# An antibody Fv against a DUF3997 protein, variant by variant

The target is a DUF3997 domain-containing protein from Bacteroidaceae, possibly just one domain of the full protein. Its binding site combines strands, the loops around them and a helical stretch.

Target sequence: MDFGKSDVYEAGYDEHFILTKNYKEIGNSHTFNKNITEYYIIPVDNAQNHFDAQENYIGPLTKEDFDAKRKELGVSDDITFERL

Starting Fv: VH: QVQLKESGPGLVAPSQSLSITCTVSGFSLTSYSVNWVRQPPEKGLEWLGMISRTGSTAYNSALKSRLSITKDNSKSQVFLKMNSLQTDDTARYYCAMTKTNPSFAYWGQGTLVTVSA VL: NIMMTQSPSSLAVSAGEKVTMSCKSSQSLQFGDININFLAWYQQKPGQSPKLLIYWASIRYSGVPDRFTGSGSGTDFTLTINSVQTEDLAVYYCHQDYDGNTFGGGTKLEIK

Predicted structure:
Amino acid sequence: MDFGKSDVYEAGYDEHFILTKNYKEIGNSHTFNKNITEYYIIPVDNAQNHFDAQENYIGPLTKEDFDAKRKELGVSDDITFERL
Amino acid sequence: QVQLKESGPGLVAPSQSLSITCTVSGFSLTSYSVNWVRQPPEKGLEWLGMISRTGSTAYNSALKSRLSITKDNSKSQVFLKMNSLQTDDTARYYCAMTKTNPSFAYWGQGTLVTVSA
Amino acid sequence: NIMMTQSPSSLAVSAGEKVTMSCKSSQSLQFGDININFLAWYQQKPGQSPKLLIYWASIRYSGVPDRFTGSGSGTDFTLTINSVQTEDLAVYYCHQDYDGNTFGGGTKLEIK
Repeated sequence: MDFGKSDVYEAGYDEHFILTKNYKEIGNSHTFNKNITEYYIIPVDNAQNHFDAQENYIGPLTKEDFDAKRKELGVSDDITFERL
Repeated sequence: QVQLKESGPGLVAPSQSLSITCTVSGFSLTSYSVNWVRQPPEKGLEWLGMISRTGSTAYNSALKSRLSITKDNSKSQVFLKMNSLQTDDTARYYCAMTKTNPSFAYWGQGTLVTVSA
Repeated sequence: NIMMTQSPSSLAVSAGEKVTMSCKSSQSLQFGDININFLAWYQQKPGQSPKLLIYWASIRYSGVPDRFTGSGSGTDFTLTINSVQTEDLAVYYCHQDYDGNTFGGGTKLEIK
């Protein structure tokens, strides 16, 4: 399953994880609430096949749940986000 | 700072095996993968394979039967072995890695291997 | 296996001119519906190792001059150099790491 047509506005990466920040879609309107961020964590530990990795996404998460999940999974604190 | 340096035999006879060492510094092999890429003279880049932080390997499917990648984490060394060399295996062999980047931000200088009778 | 095709194979321009070069993949490199494409561009000057220019199709690597612009998504990608400098003499390679790793054949840029 794709994790939707969410409006991803920032993403971070290392060879183990992709992290995204998405604006929340308002219904199926293709309109986004830019005051609400939904977070995703996508494990990519086998850097050879990112195609399969998209099936294993974790989210949508609140900021608090994202921070907790990062610690649980051992996501590097060194990942920086790039504006997309 | 991150550095990678390849060391290889220079000249190898056909049908023999190639062994190349990539010595790394500025990061731990227990944290990041290392990739091998080669480039024949005046030609393009060809990915050969990689070894992950945990020691799992992946190889270019066209070359998989001839390749073996191993490492020694404590010595910060990654090893490429290629069997049954032929003259079209003549190339500059690089090790490369991403670290915290999505793509290969770090490359060694490469080592030239010539396969000649 | 994802094939990568670059065009043209070579070109020559005068300093200050705009250059575009194409990279096409046999399969989409886009990560689902998200605008992340697993496509990079490398510059290789004569006698040097490749250097990363662009990752995720459009993000400049640290220290890369802003005259280098990557664009495109899915299967069609472009590297643009807005005002070519003499030090841009190089071969440029695209690279996918969506499924395995594949480099394009390269585009050689010469300065008249």

Numbering runs sequentially along each chain. Antibody residues are marked VH or VL, and unmarked residues belong to the target. All structures and effects on binding here are computed, not measured, and may be mistaken.

In the starting model, VH faces the target's loops at E15, H16 and D45. VL spans the strand around A11 to Y13, the helical stretch from H50 to Q54, and the tail at E82 and L84. Each variant is built on the current lead and compared with it, beginning with the starting Fv.

## 1. VL D97->G

What happens when this CDR-L3 aspartate becomes glycine? Predicted affinity falls sharply, and the starting Fv remains the current lead.

VL D97 makes a backbone hydrogen bond to H50. Glycine has the backbone atoms to do the same, but its flexibility may leave the loop less able to hold them in place. The variant yields no reliable model of the complex, so this is only an inference.

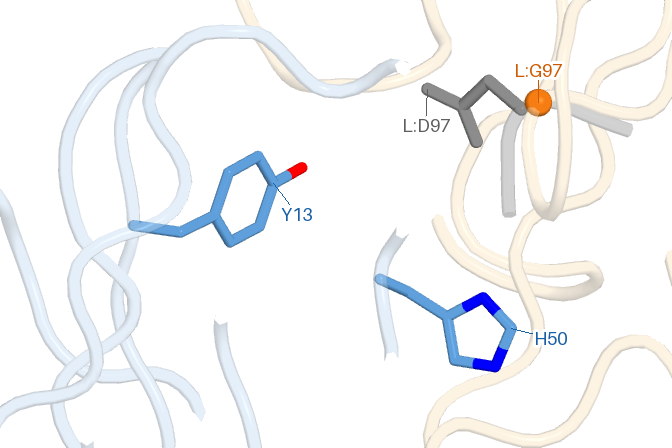
VL D97->G near target Y13 and H50, with the old side chain in gray, the new one in orange and target residues in blue. Each close-up shows one of several predicted models, with close polar atoms joined by dashes; the description keeps to bonds found in a majority of the models.

## 2. VL F31->S

How does serine fare in place of this CDR-L1 phenylalanine? The substitution is predicted to impair binding severely and is dropped.

The ring of VL F31 rests against F3, I18, A53 and Q54, a largely nonpolar patch. A small, polar serine probably cannot cover that surface, although no dependable pose emerges to show what it does instead.

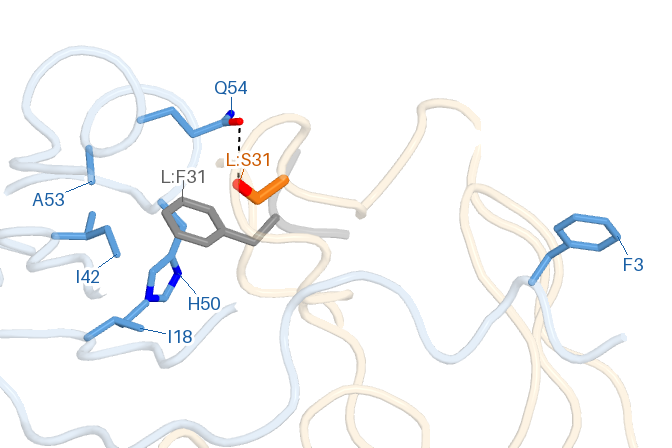
VL F31->S with target F3, I18, I42, H50, A53 and Q54.

## 3. VL I36->L and VL D99->N

What comes of pairing these conservative changes in CDR-L1 and CDR-L3? The variant is predicted to bind better and becomes the current lead, carrying both forward.

VL I36 contacts A11 and L84, whereas leucine keeps only L84. VL D99 merely grazes Q48 and N49, but asparagine settles against F51, perhaps because a neutral amide is easier to place beside a ring than a charge is. Elsewhere VL I59 gains L84, VL F31 loses I18, and hydrogen bonds from VH S31 to H16 and VH T98 to E15 disappear. Neither substitution can be credited alone.

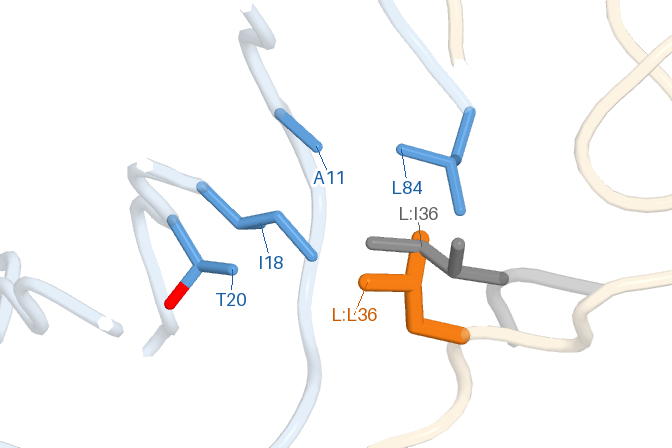
VL I36->L with target A11, I18, T20 and L84.

## 4. VL F38->V

What does valine do at this CDR-L1 position? It is predicted to diminish binding, so phenylalanine stays.

VL F38 bridges I18 on a strand and H50 on the helix. Valine reaches only H50, which suggests that being hydrophobic is not enough without the right size and shape. Other contacts also slip, including that of VL W56 with G12.

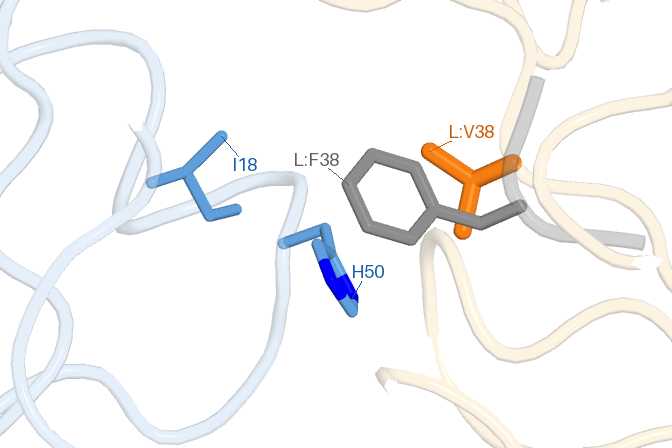
VL F38->V with target I18 and H50.

## 5. VL N101->H

Does histidine make a difference here in CDR-L3? Predicted affinity is essentially unchanged, and the current lead stands.

VL N101 only brushes Q48, and histidine finds no lasting partner. VL N99 gains a hydrogen bond to N49 while VH A58 loses touch with Q48. The position seems too peripheral to matter much.

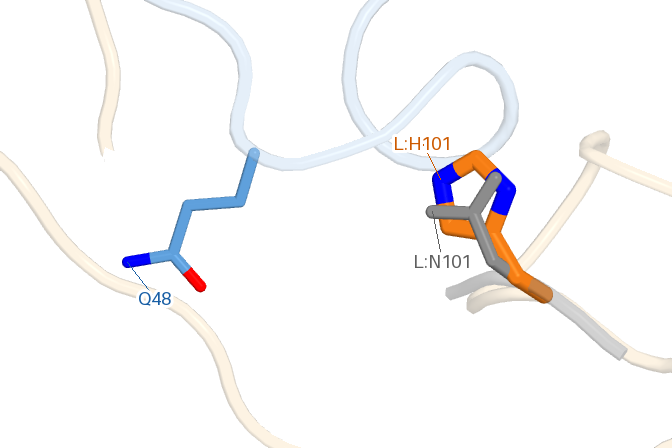
VL N101->H beside target Q48.

## 6. VL D97->Y

How does the CDR-L3 aspartate compare with tyrosine? The tyrosine variant is predicted to bind far worse and is set aside.

The backbone hydrogen bond to H50 disappears, and the new ring scarcely reaches F51. VL F38 also loses H50, and VH R53 loses its salt bridge with D45, although VL Y55 gains a hydrogen bond to E82. Taken with the glycine variant, this suggests that aspartate's compact, polar side chain helps organize the region facing H50.

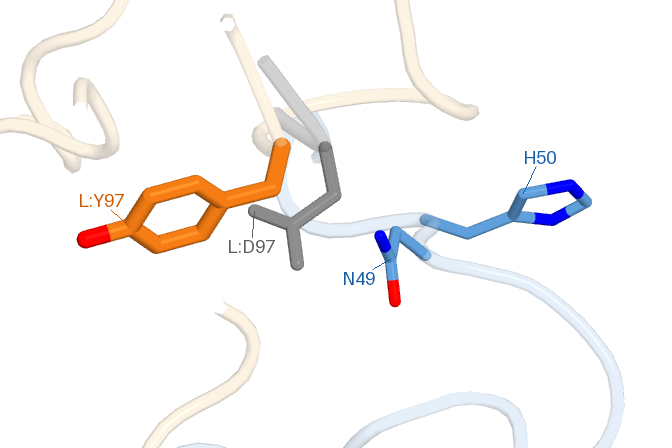
VL D97->Y with target N49 and H50.

## 7. VH K99->R and VL F38->W

What follows from larger side chains in both CDR-H3 and CDR-L1? Predicted affinity falls, and neither substitution is kept.

The Fv adopts a different pose. Tryptophan lies against N49, H50 and A53 and hydrogen-bonds to H50, but gives up phenylalanine's contact with I18. The light touch of VH K99 on Y13, D14 and E15 becomes an equally light one on D45 and N46. As with valine, the bridge from strand to helix is lost, though either substitution could be responsible for the decline.

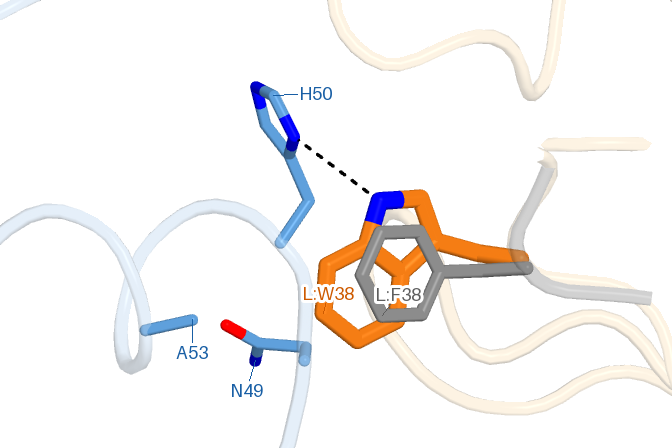
VL F38->W with target N49, H50 and A53, the earlier binder superimposed on the new pose.

## 8. VH Y32->H and VL L36->P

What is the effect of changing CDR-H1 and CDR-L1 together in this way? The pair is predicted to diminish binding greatly, leaving the current lead in place.

Beforehand, VH Y32 leans on E15 and VL L36 on L84. The variant cannot be placed on the target with confidence. Proline restricts the backbone and might distort CDR-L1, while histidine offers a smaller, more polar ring, but their effects cannot be separated.

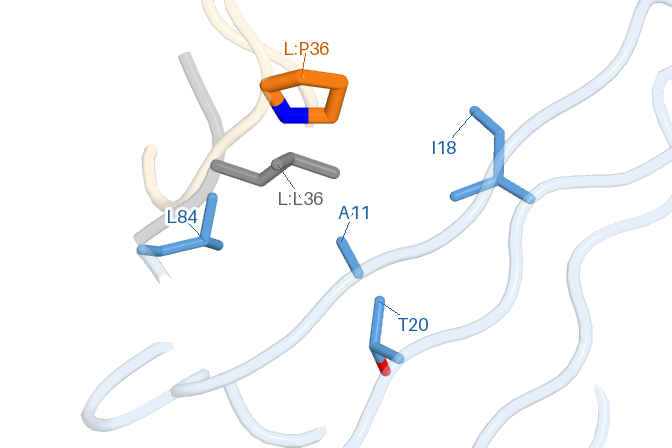
VL L36->P with target A11, I18, T20 and L84.

## 9. VL W56->V and VL G100->T

How do branched side chains fare at these CDR-L2 and CDR-L3 positions? Predicted affinity drops steeply, and both substitutions are discarded.

VL W56 lies across A11, G12 and Y13, where the target's small residues leave room for a broad ring. Valine loses all of these and hardly touches L84. VL G100 forms a backbone-to-backbone hydrogen bond with Q48, whereas threonine only skims N49, perhaps because it cannot adopt glycine's conformation. Either loss could account for the result.

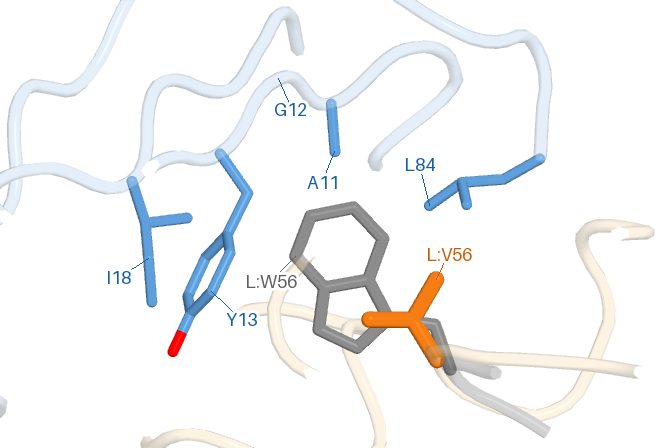
VL W56->V with target A11, G12, Y13, I18 and L84.

## 10. VL I59->R

What does a positive charge do in CDR-L2? Predicted binding stays about level, so isoleucine is retained.

VL I59 contacts E82 and L84. Arginine keeps E82 and forms a salt bridge with it, but lets go of L84, which VL W56 picks up. A salt bridge competes with water, and this one may only repay the packing that is lost.

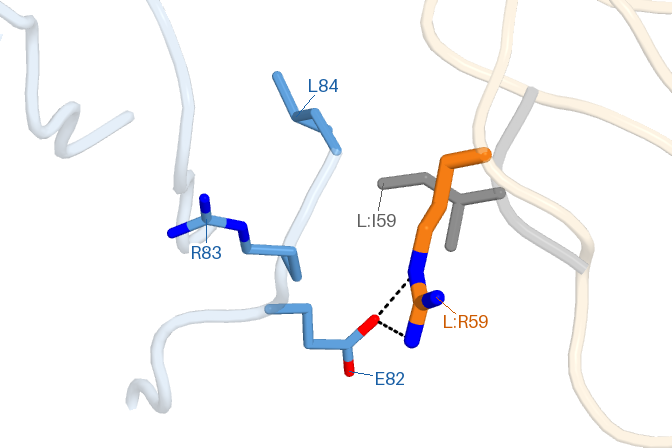
VL I59->R with target E82, R83 and L84.

## 11. VH T100->S

Does removing a methyl group in CDR-H3 matter? The variant is predicted to bind about as well as the current lead and does not replace it.

Threonine and serine both make only glancing contact with Y13, so the methyl group appears to contribute little in this pose.

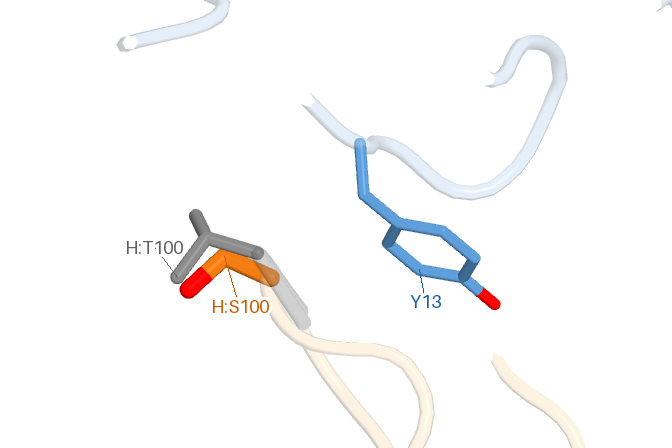
VH T100->S beside target Y13.

## 12. VH Y32->F and VL F31->Y

What if CDR-H1 loses a hydroxyl while CDR-L1 gains one? Together the substitutions are predicted to impair binding heavily, and neither is adopted.

In the current lead, VH Y32 touches E15, and VL F31 nestles among F3, I42, A53 and Q54. No trustworthy pose is found for the variant. A hydroxyl may be poorly accommodated in that mostly nonpolar patch, which would fit the serine result, but the VH substitution could also be at fault.

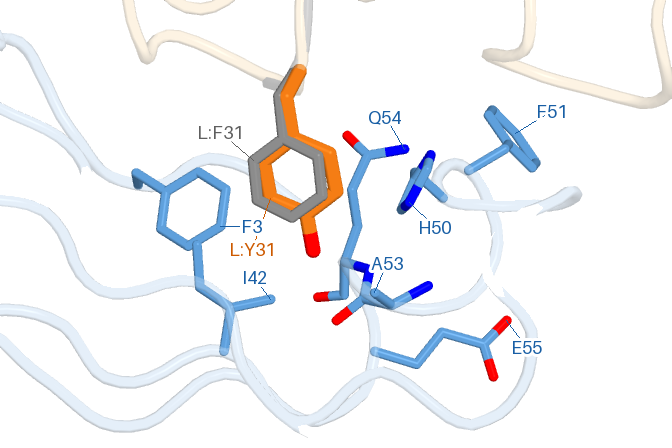
VL F31->Y with target F3, I42, H50, F51, A53, Q54 and E55, the variant superimposed on the earlier design's pose.

## 13. VL Y98->F

What happens when this CDR-L3 tyrosine loses its hydroxyl? The substitution is predicted to boost binding, and the variant takes over as the current lead.

Both residues lie against H50 and F51 and form backbone-to-backbone hydrogen bonds with them. Tyrosine also hydrogen-bonds to Q54, whereas phenylalanine packs against it, so the ring and backbone seem to matter more than the hydroxyl. Elsewhere VL I34 gains I42 and the VL N35 backbone bonds to S6, while contact with E15 passes from VH Y32 to VH R53.

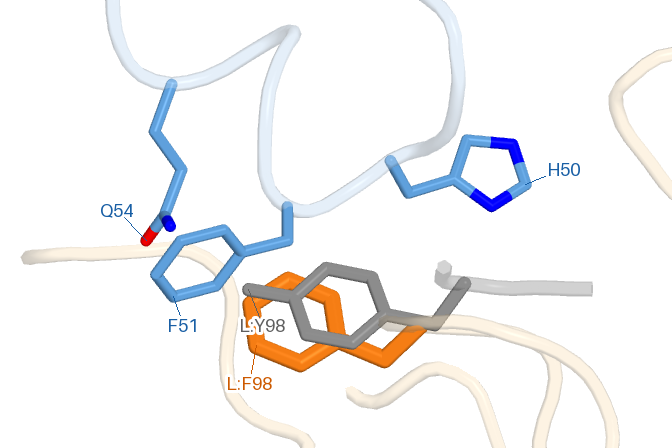
VL Y98->F with target H50, F51 and Q54.

## 14. VH P102->G

How does glycine compare with proline in CDR-H3? It is predicted to improve binding and is carried forward in the current lead.

VH P102 rests on Y13, while glycine only just reaches H50. The benefit seems to come through its neighbors: VH N101 takes over Y13, VH T100 packs against I18, and VL D97 adds a side-chain hydrogen bond to H50. Removing proline's constraint plausibly lets the loop settle into a closer fit.

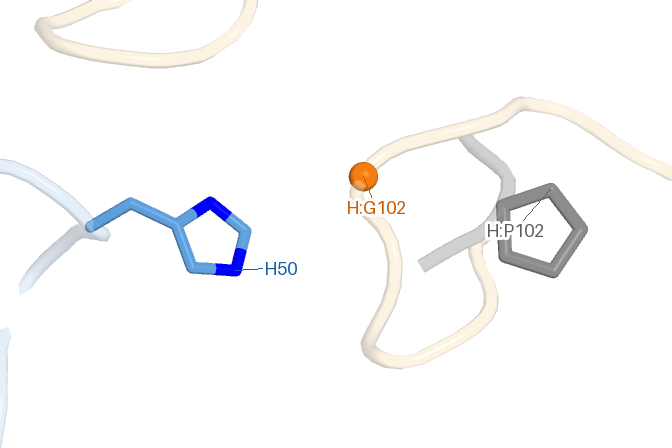
VH P102->G beside target H50, the earlier binder superimposed on the new pose.

## 15. VL F38->V

How does this CDR-L1 substitution behave in the updated background? Predicted affinity falls a long way, further than before, and phenylalanine stays.

Valine again keeps H50 and loses I18. This time VL D97 also loses its backbone and side-chain hydrogen bonds to H50, and VL N99 loses its bond to N49. The ring may therefore support the polar contacts of CDR-L3 as well as making its own.

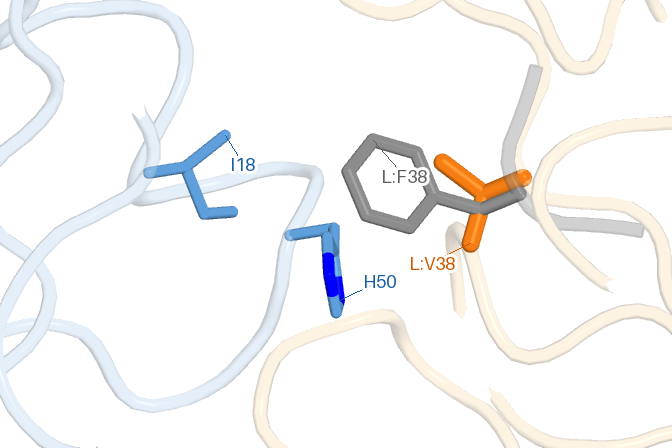
VL F38->V in the updated background, with target I18 and H50.

## What the target wants

The best design is variant 14, which carries VH P102->G, VL I36->L, VL Y98->F and VL D99->N. It is predicted to bind far better than the starting Fv, with a confidently modelled interface.

Final Fv: VH: QVQLKESGPGLVAPSQSLSITCTVSGFSLTSYSVNWVRQPPEKGLEWLGMISRTGSTAYNSALKSRLSITKDNSKSQVFLKMNSLQTDDTARYYCAMTKTNGSFAYWGQGTLVTVSA VL: NIMMTQSPSSLAVSAGEKVTMSCKSSQSLQFGDINLNFLAWYQQKPGQSPKLLIYWASIRYSGVPDRFTGSGSGTDFTLTINSVQTEDLAVYYCHQDFNGNTFGGGTKLEIK

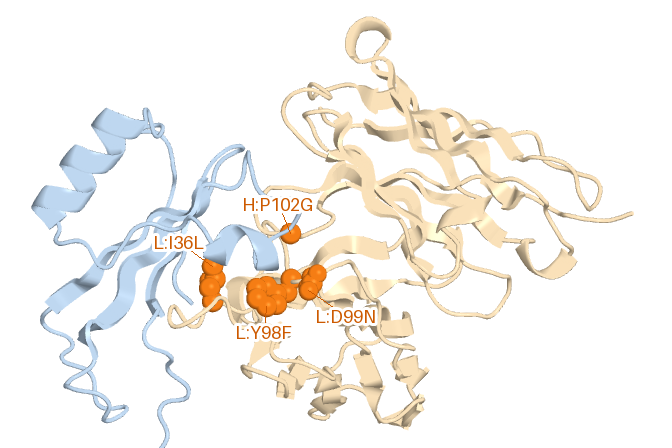
The whole final complex, with the target in pale blue, the binder in pale orange and side chains that differ from the start as orange spheres.

The predictions favor phenylalanines around the target's helix: VL F31 against I42, A53 and Q54, VL F38 between I18 and H50, and VL F98 against H50, F51 and Q54. They also favor aspartate at VL 97, hydrogen-bonding to H50, and a flexible glycine at VH 102, which appears to let CDR-H3 reach Y13 and I18.

The final model adds a broad ring over A11 to Y13 from VL W56, a neutral amide by N49 and F51 from VL N99, and a salt bridge to D45 from VH R53, though none of these is tested alone. VL 59, VL 101 and VH 100 tolerate the substitutions tried, but VH T100 is tested only before it gains its closer contacts.

The predictions argue most clearly against shrinking VL F31 or VL F38, or replacing VL D97 with glycine or tyrosine. Tyrosine at VL 31, proline at VL 36, tryptophan at VL 38, valine at VL 56 and threonine at VL 100 also warrant caution, as do the VH substitutions paired with them, although the evidence against each comes only from a double change.